Mutating an antibody Fv against zebrafish Isthmin-1

This site on zebrafish Isthmin-1 sets lysines and acidic residues beside exposed hydrophobic side chains. A binder has to cover the nonpolar surface while giving any charge it buries a partner to replace water. All structures and outcomes here come from computation, and none has been measured in an experiment.

Target sequence: LFGVDTDSCERWMNCKSEFLKKYMSKVATDLPSCPCFYPTEVAYSTADVHDANTKRNFRWKDASGPKEKLEIYKPTARYCIRSMLTLESTTLAAQHCCYDDSMKLITRGKGAGTPNLISTEFSADLHYKVDILPWIICKGDWSRYNHARPPNNGQKCAENPQDE

Starting antibody: VH: EVQLQQSGPGLVKPSQTLSLTCAISGDSVSSYNAAWNWIRQSPSRGLEWLGKTYYRSKWYNDYAVSVKGRITINPDTSKNQFSLQLNSVTPEDTAVFYCARDTIYGMWKEYFDYWGQGTLVTVSS VL: DIVMTQSPDSLAVSLGERATINCKSSQSVLYSSDDKNYLAWYQQKPGQPPNLLIYWASTRESGVPDRFSGSGSGTDFTLTISSLQAEDVAVYYCQQYYTTPYTFGPGTKVEIK

Here is the predicted structure of the unmutated complex.
Amino acid sequence: LFGVDTDSCERWMNCKSEFLKKYMSKVATDLPSCPCFYPTEVAYSTADVHDANTKRNFRWKDASGPKEKLEIYKPTARYCIRSMLTLESTTLAAQHCCYDDSMKLITRGKGAGTPNLISTEFSADLHYKVDILPWIICKGDWSRYNHARPPNNGQKCAENPQDE
Amino acid sequence: EVQLQQSGPGLVKPSQTLSLTCAISGDSVSSYNAAWNWIRQSPSRGLEWLGKTYYRSKWYNDYAVSVKGRITINPDTSKNQFSLQLNSVTPEDTAVFYCARDTIYGMWKEYFDYWGQGTLVTVSS
Amino acid sequence: DIVMTQSPDSLAVSLGERATINCKSSQSVLYSSDDKNYLAWYQQKPGQPPNLLIYWASTRESGVPDRFSGSGSGTDFTLTISSLQAEDVAVYYCQQYYTTPYTFGPGTKVEIK
């Protein structure tokens, strides 16, 4: 039993299935880039934001509430948002963006958003298994985890300093 | 099947420390999908959540403000159990104490699906 | 802290009739990110711990009979027992799990008339 978990993080990181590669490519073209500043409208409802790269509008929801457990999963972030699924979506993924106290996008490090391969709107349980468990299995190692995730800074927002 | 078995003394003198243990079978105290809670019930306060411990990359604790500073919840991975210590008790701490598992599966399910049998702890001299 | 209230305090219902229990929270327990209400209902029989019936306001736990249903959103919630059975005599509690500290309603005792 105890030998079963040996190298689980490495096995997940080394997964090279053709399905996963194709899915990641679709996610990269389907998702919007993160806005460079937190759209404060989401504090009250949702926000409609134009994405220049995909030439589409995306609706965003706040993702900063206590259920997000930012103190665990995004410890340097103050605010986060997620893109909503639409009829135009070609994947089940959702963009995930996190922001510092100044409402600027965190582009790297512990607080940077992590695109969800499975939107919480589709399935919270599957999102946990696909997006959260790999981070846990890798013992919270941000470097290895972030290496395996799609980028979210397609608007080339100013980079934050390295984690202090 | 998950089962929670409580143990500990039922009588504690004022100003002393209340100490209870909850043994887990059918799950692990370090499970990625669960958190381990203490809840008490009395006629005057009803059901009252006291705090929890859980493992994600490291151990975390959350304690209710009403008992913060007096409460400690500790996991014991070698015995697959978790404990409650409540310091400086008074007769108002008299209650039935329950341990309970919440499932944080999908990180947003924090309702209590399995409960221990309950332990009446009376605080009196 | 989110304060939970329930009404009525006690309820007497004839066998086979409908029982309705209300729960109110002092703040919304609906999370806009996932559109879920973080509210649970428990049944407690004498000498036993509480037993989970419903979570996310309306989702029945495995093994819970269809006569139990939950509804409501935001701050106002209802537990309905569509046809009361003898084994349903218990105290029923709502609980919010939106944010810590998790808080419970004071309970509603259901009895047979």

Numbering runs sequentially along each chain. Each step is compared with the working design, the best so far, which is initially the starting antibody.

The first step combines heavy-chain M107H with light-chain S32Q and Y97E, and the ranking hardly moves. In CDR-H3, methionine lies against target Y73 and I132, whereas histidine rests on target Y128. Light-chain position 32 loses its backbone hydrogen bond to target K61, while position 97 keeps its own to target K67. The mutations are dropped.

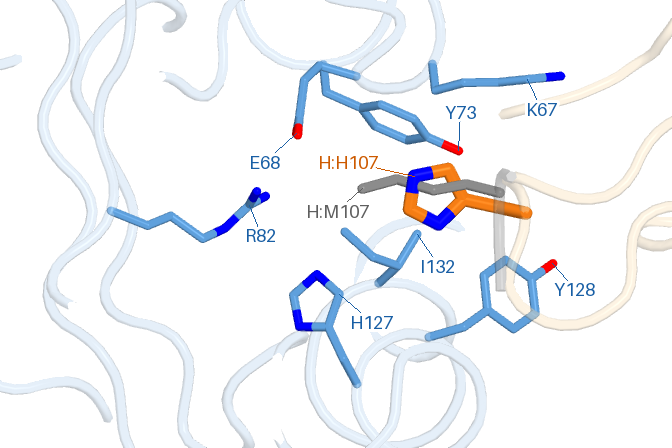
Heavy-chain M107H, with the old side chain gray, the new one orange, and target residues including Y73, Y128 and I132 blue. These views use one predicted model apiece and draw its polar contacts as dashes; the text counts only contacts that most of the models share.

Heavy-chain T103E and M107E with light-chain D34N rank far worse. Of the original residues, only the methionine touches the target consistently. The mutant cannot be placed reliably, so its contacts offer no explanation, and no single mutation can be blamed. None is kept.

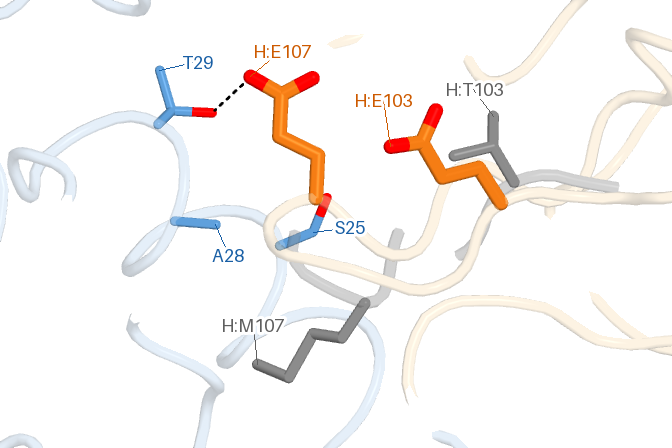
Heavy-chain M107E and T103E, with the old binder overlaid on the new pose near target S25, A28 and T29.

Heavy-chain M107S alone leaves predicted binding about the same. Like histidine, serine trades target Y73 and I132 for Y128, and the salt bridge from heavy-chain K109 to target D125 disappears. That so small a residue can stand in suggests that methionine's hydrophobic bulk adds little. The starting antibody remains the working design.

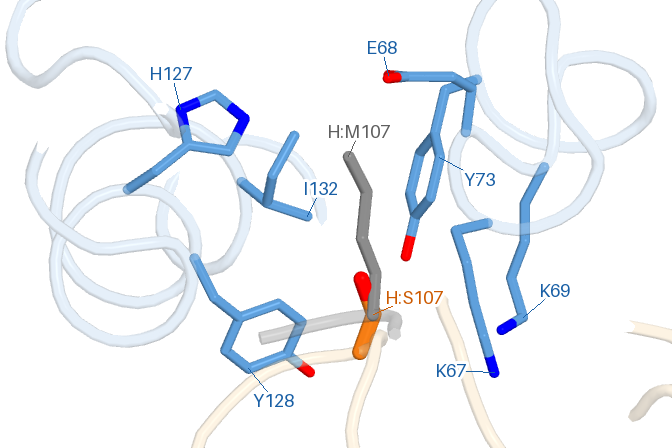
Heavy-chain M107S among target residues including Y73, Y128 and I132.

Heavy-chain N33D, A35T and M107D together are favored by the calculation. Position 33 only grazes target Y128 before and after, and position 35 makes no lasting contact. Aspartate at 107 gives up target I132 but forms a salt bridge with target K69, a hydrogen bond to Y73 and a backbone hydrogen bond to K67. A carboxylate suits a spot that offers both a lysine's positive charge and a tyrosine's hydroxyl. This is a plausible source of the gain, though the step does not isolate it. All three mutations enter the working design.

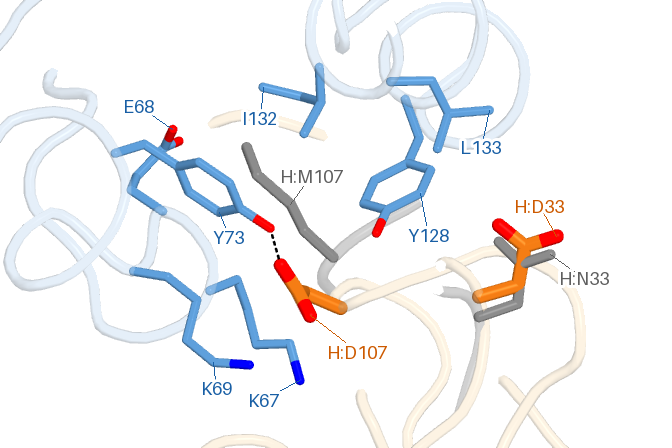
Heavy-chain M107D and N33D with target residues including K67, K69, Y73 and Y128.

Heavy-chain T103E, now by itself, probably ranks worse. Neither side chain at this CDR-H3 position holds on to the target. Elsewhere, heavy-chain D107 loses its hydrogen bond to target Y73 and its packing against K69 and Y73, although heavy-chain D33 and R56 gain hydrogen bonds. The added charge may unsettle the loop in this background, and threonine stays.

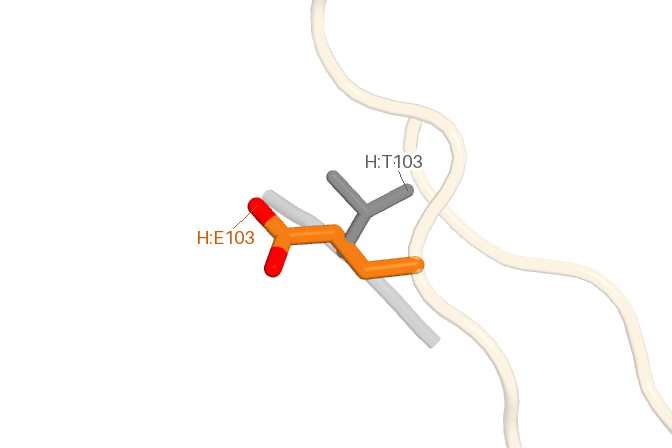
Heavy-chain T103E, with no target residue near enough to draw.

Heavy-chain S57W with light-chain S32W and Y38D is predicted to bind worse. Locally, each looks attractive. Heavy-chain position 57 extends its reach from target W135 to K139 and G140, light-chain W32 settles against target K61 and D62, and light-chain D38 replaces aromatic packing on target K67 with a salt bridge. However, heavy-chain Y54, Y105 and K109 lose interactions with target I72, K129 and D125, respectively. Those losses may outweigh the local gains, and the set is discarded.

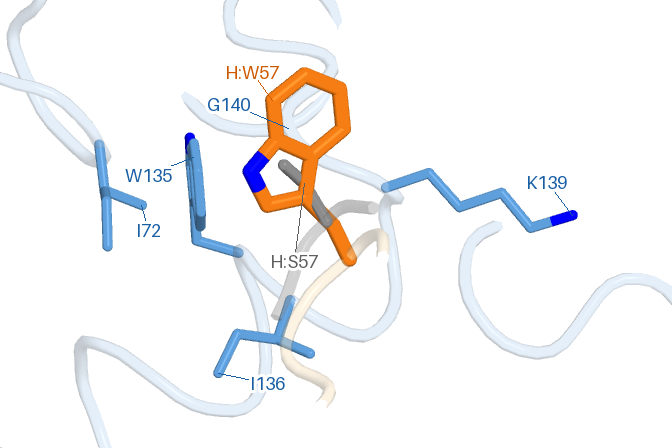
Heavy-chain S57W with target I72, W135, I136, K139 and G140.

Heavy-chain T35A, which restores the original alanine, ranks slightly better. Neither residue has a stable target contact, so the effect is presumably indirect, and heavy-chain W108 does gain a hydrogen bond to the backbone of target K67. Alanine is carried forward, and the earlier gain now seems to belong to one or both aspartates.

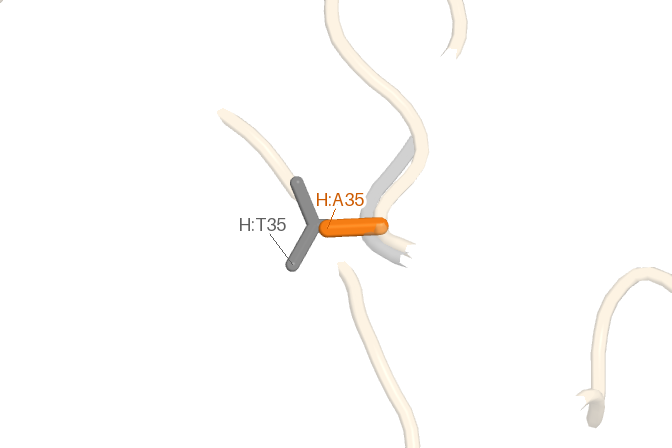
Heavy-chain T35A, with no target residue within drawing range.

Heavy-chain D33N and S57N with light-chain D34N make little difference to the ranking. In CDR-H2, asparagine 57 adds target K139 and G140 to serine's contact with W135. The other two positions remain at the fringe of the interface, while heavy-chain R56 switches its hydrogen bond from target Y128 to Y73. The working design is unchanged.

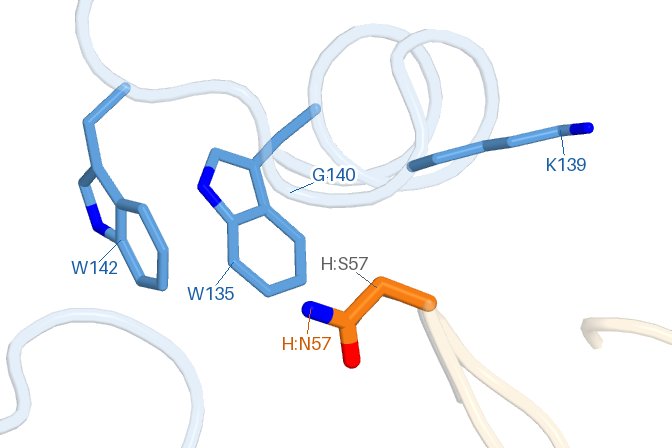
Heavy-chain S57N beside target W135, K139, G140 and W142.

Heavy-chain D107Y is expected to reduce affinity. The aspartate sits against target K69 and Y73 and hydrogen-bonds to both, using its backbone for K69. Tyrosine instead lies among target E68, H127, Y128 and I132, bonding to R82 and H127. These new partners apparently do not compensate for losing a compact acid near the lysine. Aspartate is retained.

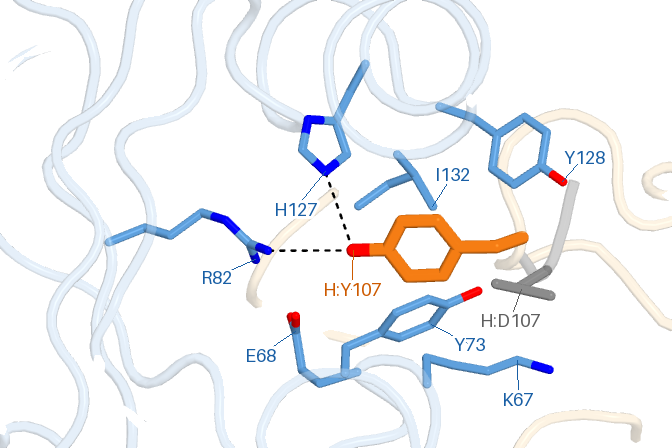
Heavy-chain D107Y with target residues including E68, Y73, R82, H127 and Y128.

Heavy-chain D107E is also disfavored. Glutamate preserves the charge, the packing on target K69 and Y73, and the hydrogen bond to Y73. Yet its backbone bond shifts from target K69 to K67, and neighboring heavy-chain W108 loses a hydrogen bond to target K67 and contact with E68. One extra methylene may be enough to displace the loop, so charge alone seems insufficient. Aspartate stays again.

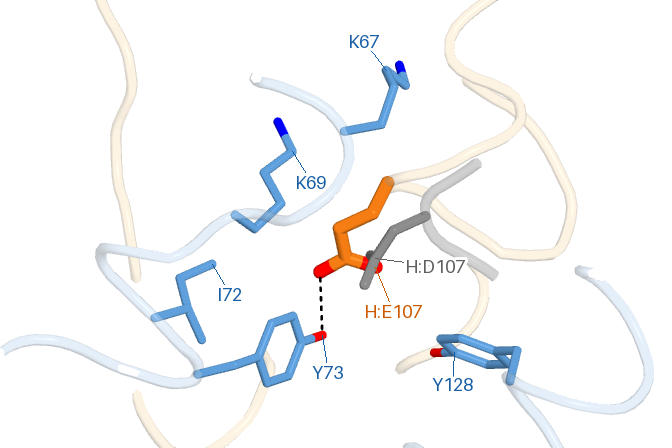
Heavy-chain D107E with target K67, K69, I72, Y73 and Y128.

Heavy-chain S57N with light-chain D34N is expected to enhance affinity. Asparagine 57 again reaches beyond target W135 to K139 and G140, while light-chain position 34 loses its faint contact with target T120. Heavy-chain R56 gains a hydrogen bond to target Y73, and heavy-chain Y105 gains packing on target Y128. A modest polar extension may suit this edge of the site, but the two mutations cannot be credited separately. Both are kept. The same pair brings no gain when accompanied by heavy-chain D33N, which hints that D33 is useful.

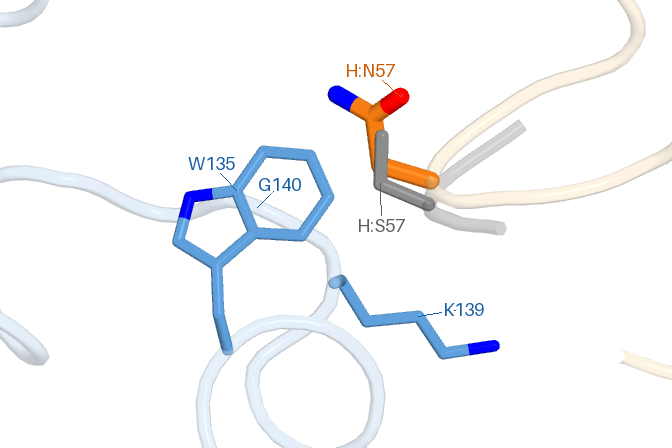
Heavy-chain S57N beside target W135, K139 and G140.

Heavy-chain W108Y with light-chain T99W is predicted to bind far worse. In the working design, heavy-chain W108 covers target K69, I72 and Y73, and light-chain T99 rests against target P66. The mutant has no dependable binding position. A smaller ring at 108 or crowding at 99 could be responsible, and both mutations are dropped.

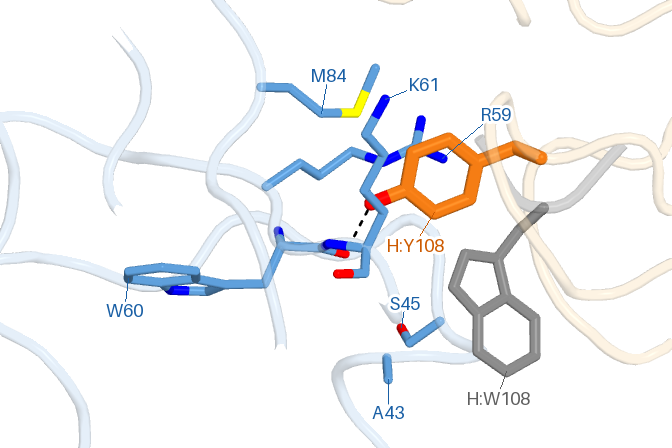
Heavy-chain W108Y, with the old binder superimposed on the new pose near target residues including R59, W60 and K61.

Heavy-chain D33N and T103E rank about level with the working design. Aspartate and asparagine both hydrogen-bond to target Y128, and position 103 still has no persistent contact. Earlier steps hint at a cost for each mutation, and the contacts do not explain its absence here. Neither is adopted.

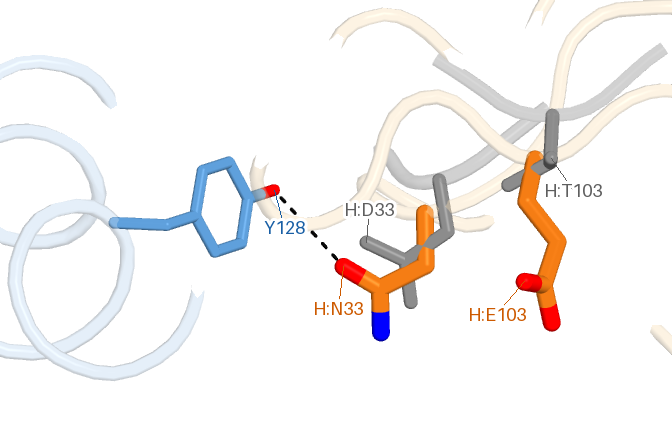
Heavy-chain D33N and T103E with target Y128.

Heavy-chain W108H with light-chain Y98W is strongly disfavored. Histidine offers less surface than tryptophan for target K69, I72 and Y73, while the light-chain mutation enlarges a ring that lies against target P66. Either could hurt, but the modelled complex is too uncertain to tell. The working design stands.

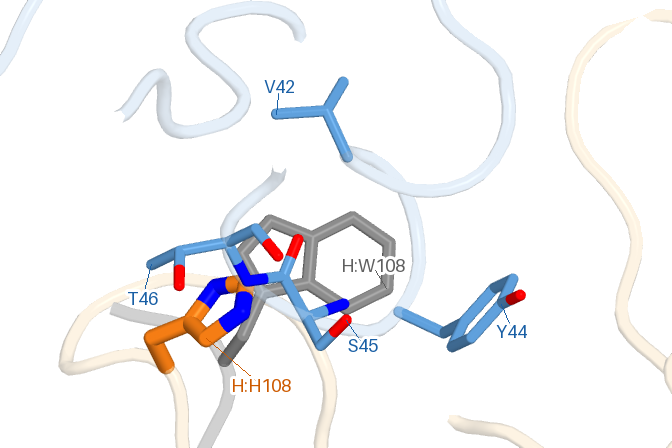
Heavy-chain W108H, with the old binder overlaid on the new pose near target V42, Y44, S45 and T46.

The best design overall carries heavy-chain N33D, S57N and M107D with light-chain D34N. It ranks far better than the starting antibody, and its interface is predicted with confidence.

Final antibody: VH: EVQLQQSGPGLVKPSQTLSLTCAISGDSVSSYDAAWNWIRQSPSRGLEWLGKTYYRNKWYNDYAVSVKGRITINPDTSKNQFSLQLNSVTPEDTAVFYCARDTIYGDWKEYFDYWGQGTLVTVSS VL: DIVMTQSPDSLAVSLGERATINCKSSQSVLYSSNDKNYLAWYQQKPGQPPNLLIYWASTRESGVPDRFSGSGSGTDFTLTISSLQAEDVAVYYCQQYYTTPYTFGPGTKVEIK

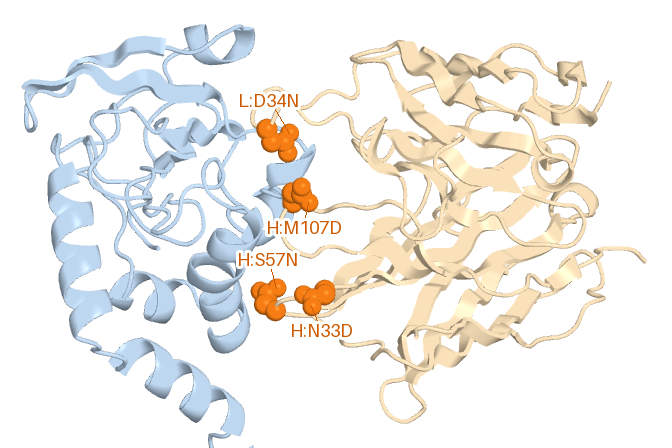
The final complex, with the target pale blue, the antibody pale orange, and side chains that differ from the start as orange spheres.

Against this target, the predictions favor aromatic cover for the hydrophobic surface and acids near the lysines. Heavy-chain Y54, Y60 and W108 gather around target I72, heavy-chain Y32 covers target L133 and I136, and heavy-chain Y105 meets target D125 and Y128. Light-chain Y31, Y38, Y98 and T99 line the target stretch from G65 to E68, while heavy-chain E110 pairs with target K67 and K69.

At heavy-chain 107, aspartate ranks above glutamate and tyrosine, although it has no steady contact in the final model, so its role there may be indirect. Asparagines at heavy-chain 57 and light-chain 34 are favored as a pair, with weaker support for aspartate at heavy-chain 33. The predictions argue against lengthening heavy-chain D107, and against shrinking heavy-chain W108 while adding bulk beside target P66. They also caution against local gains that cost contacts elsewhere in the interface.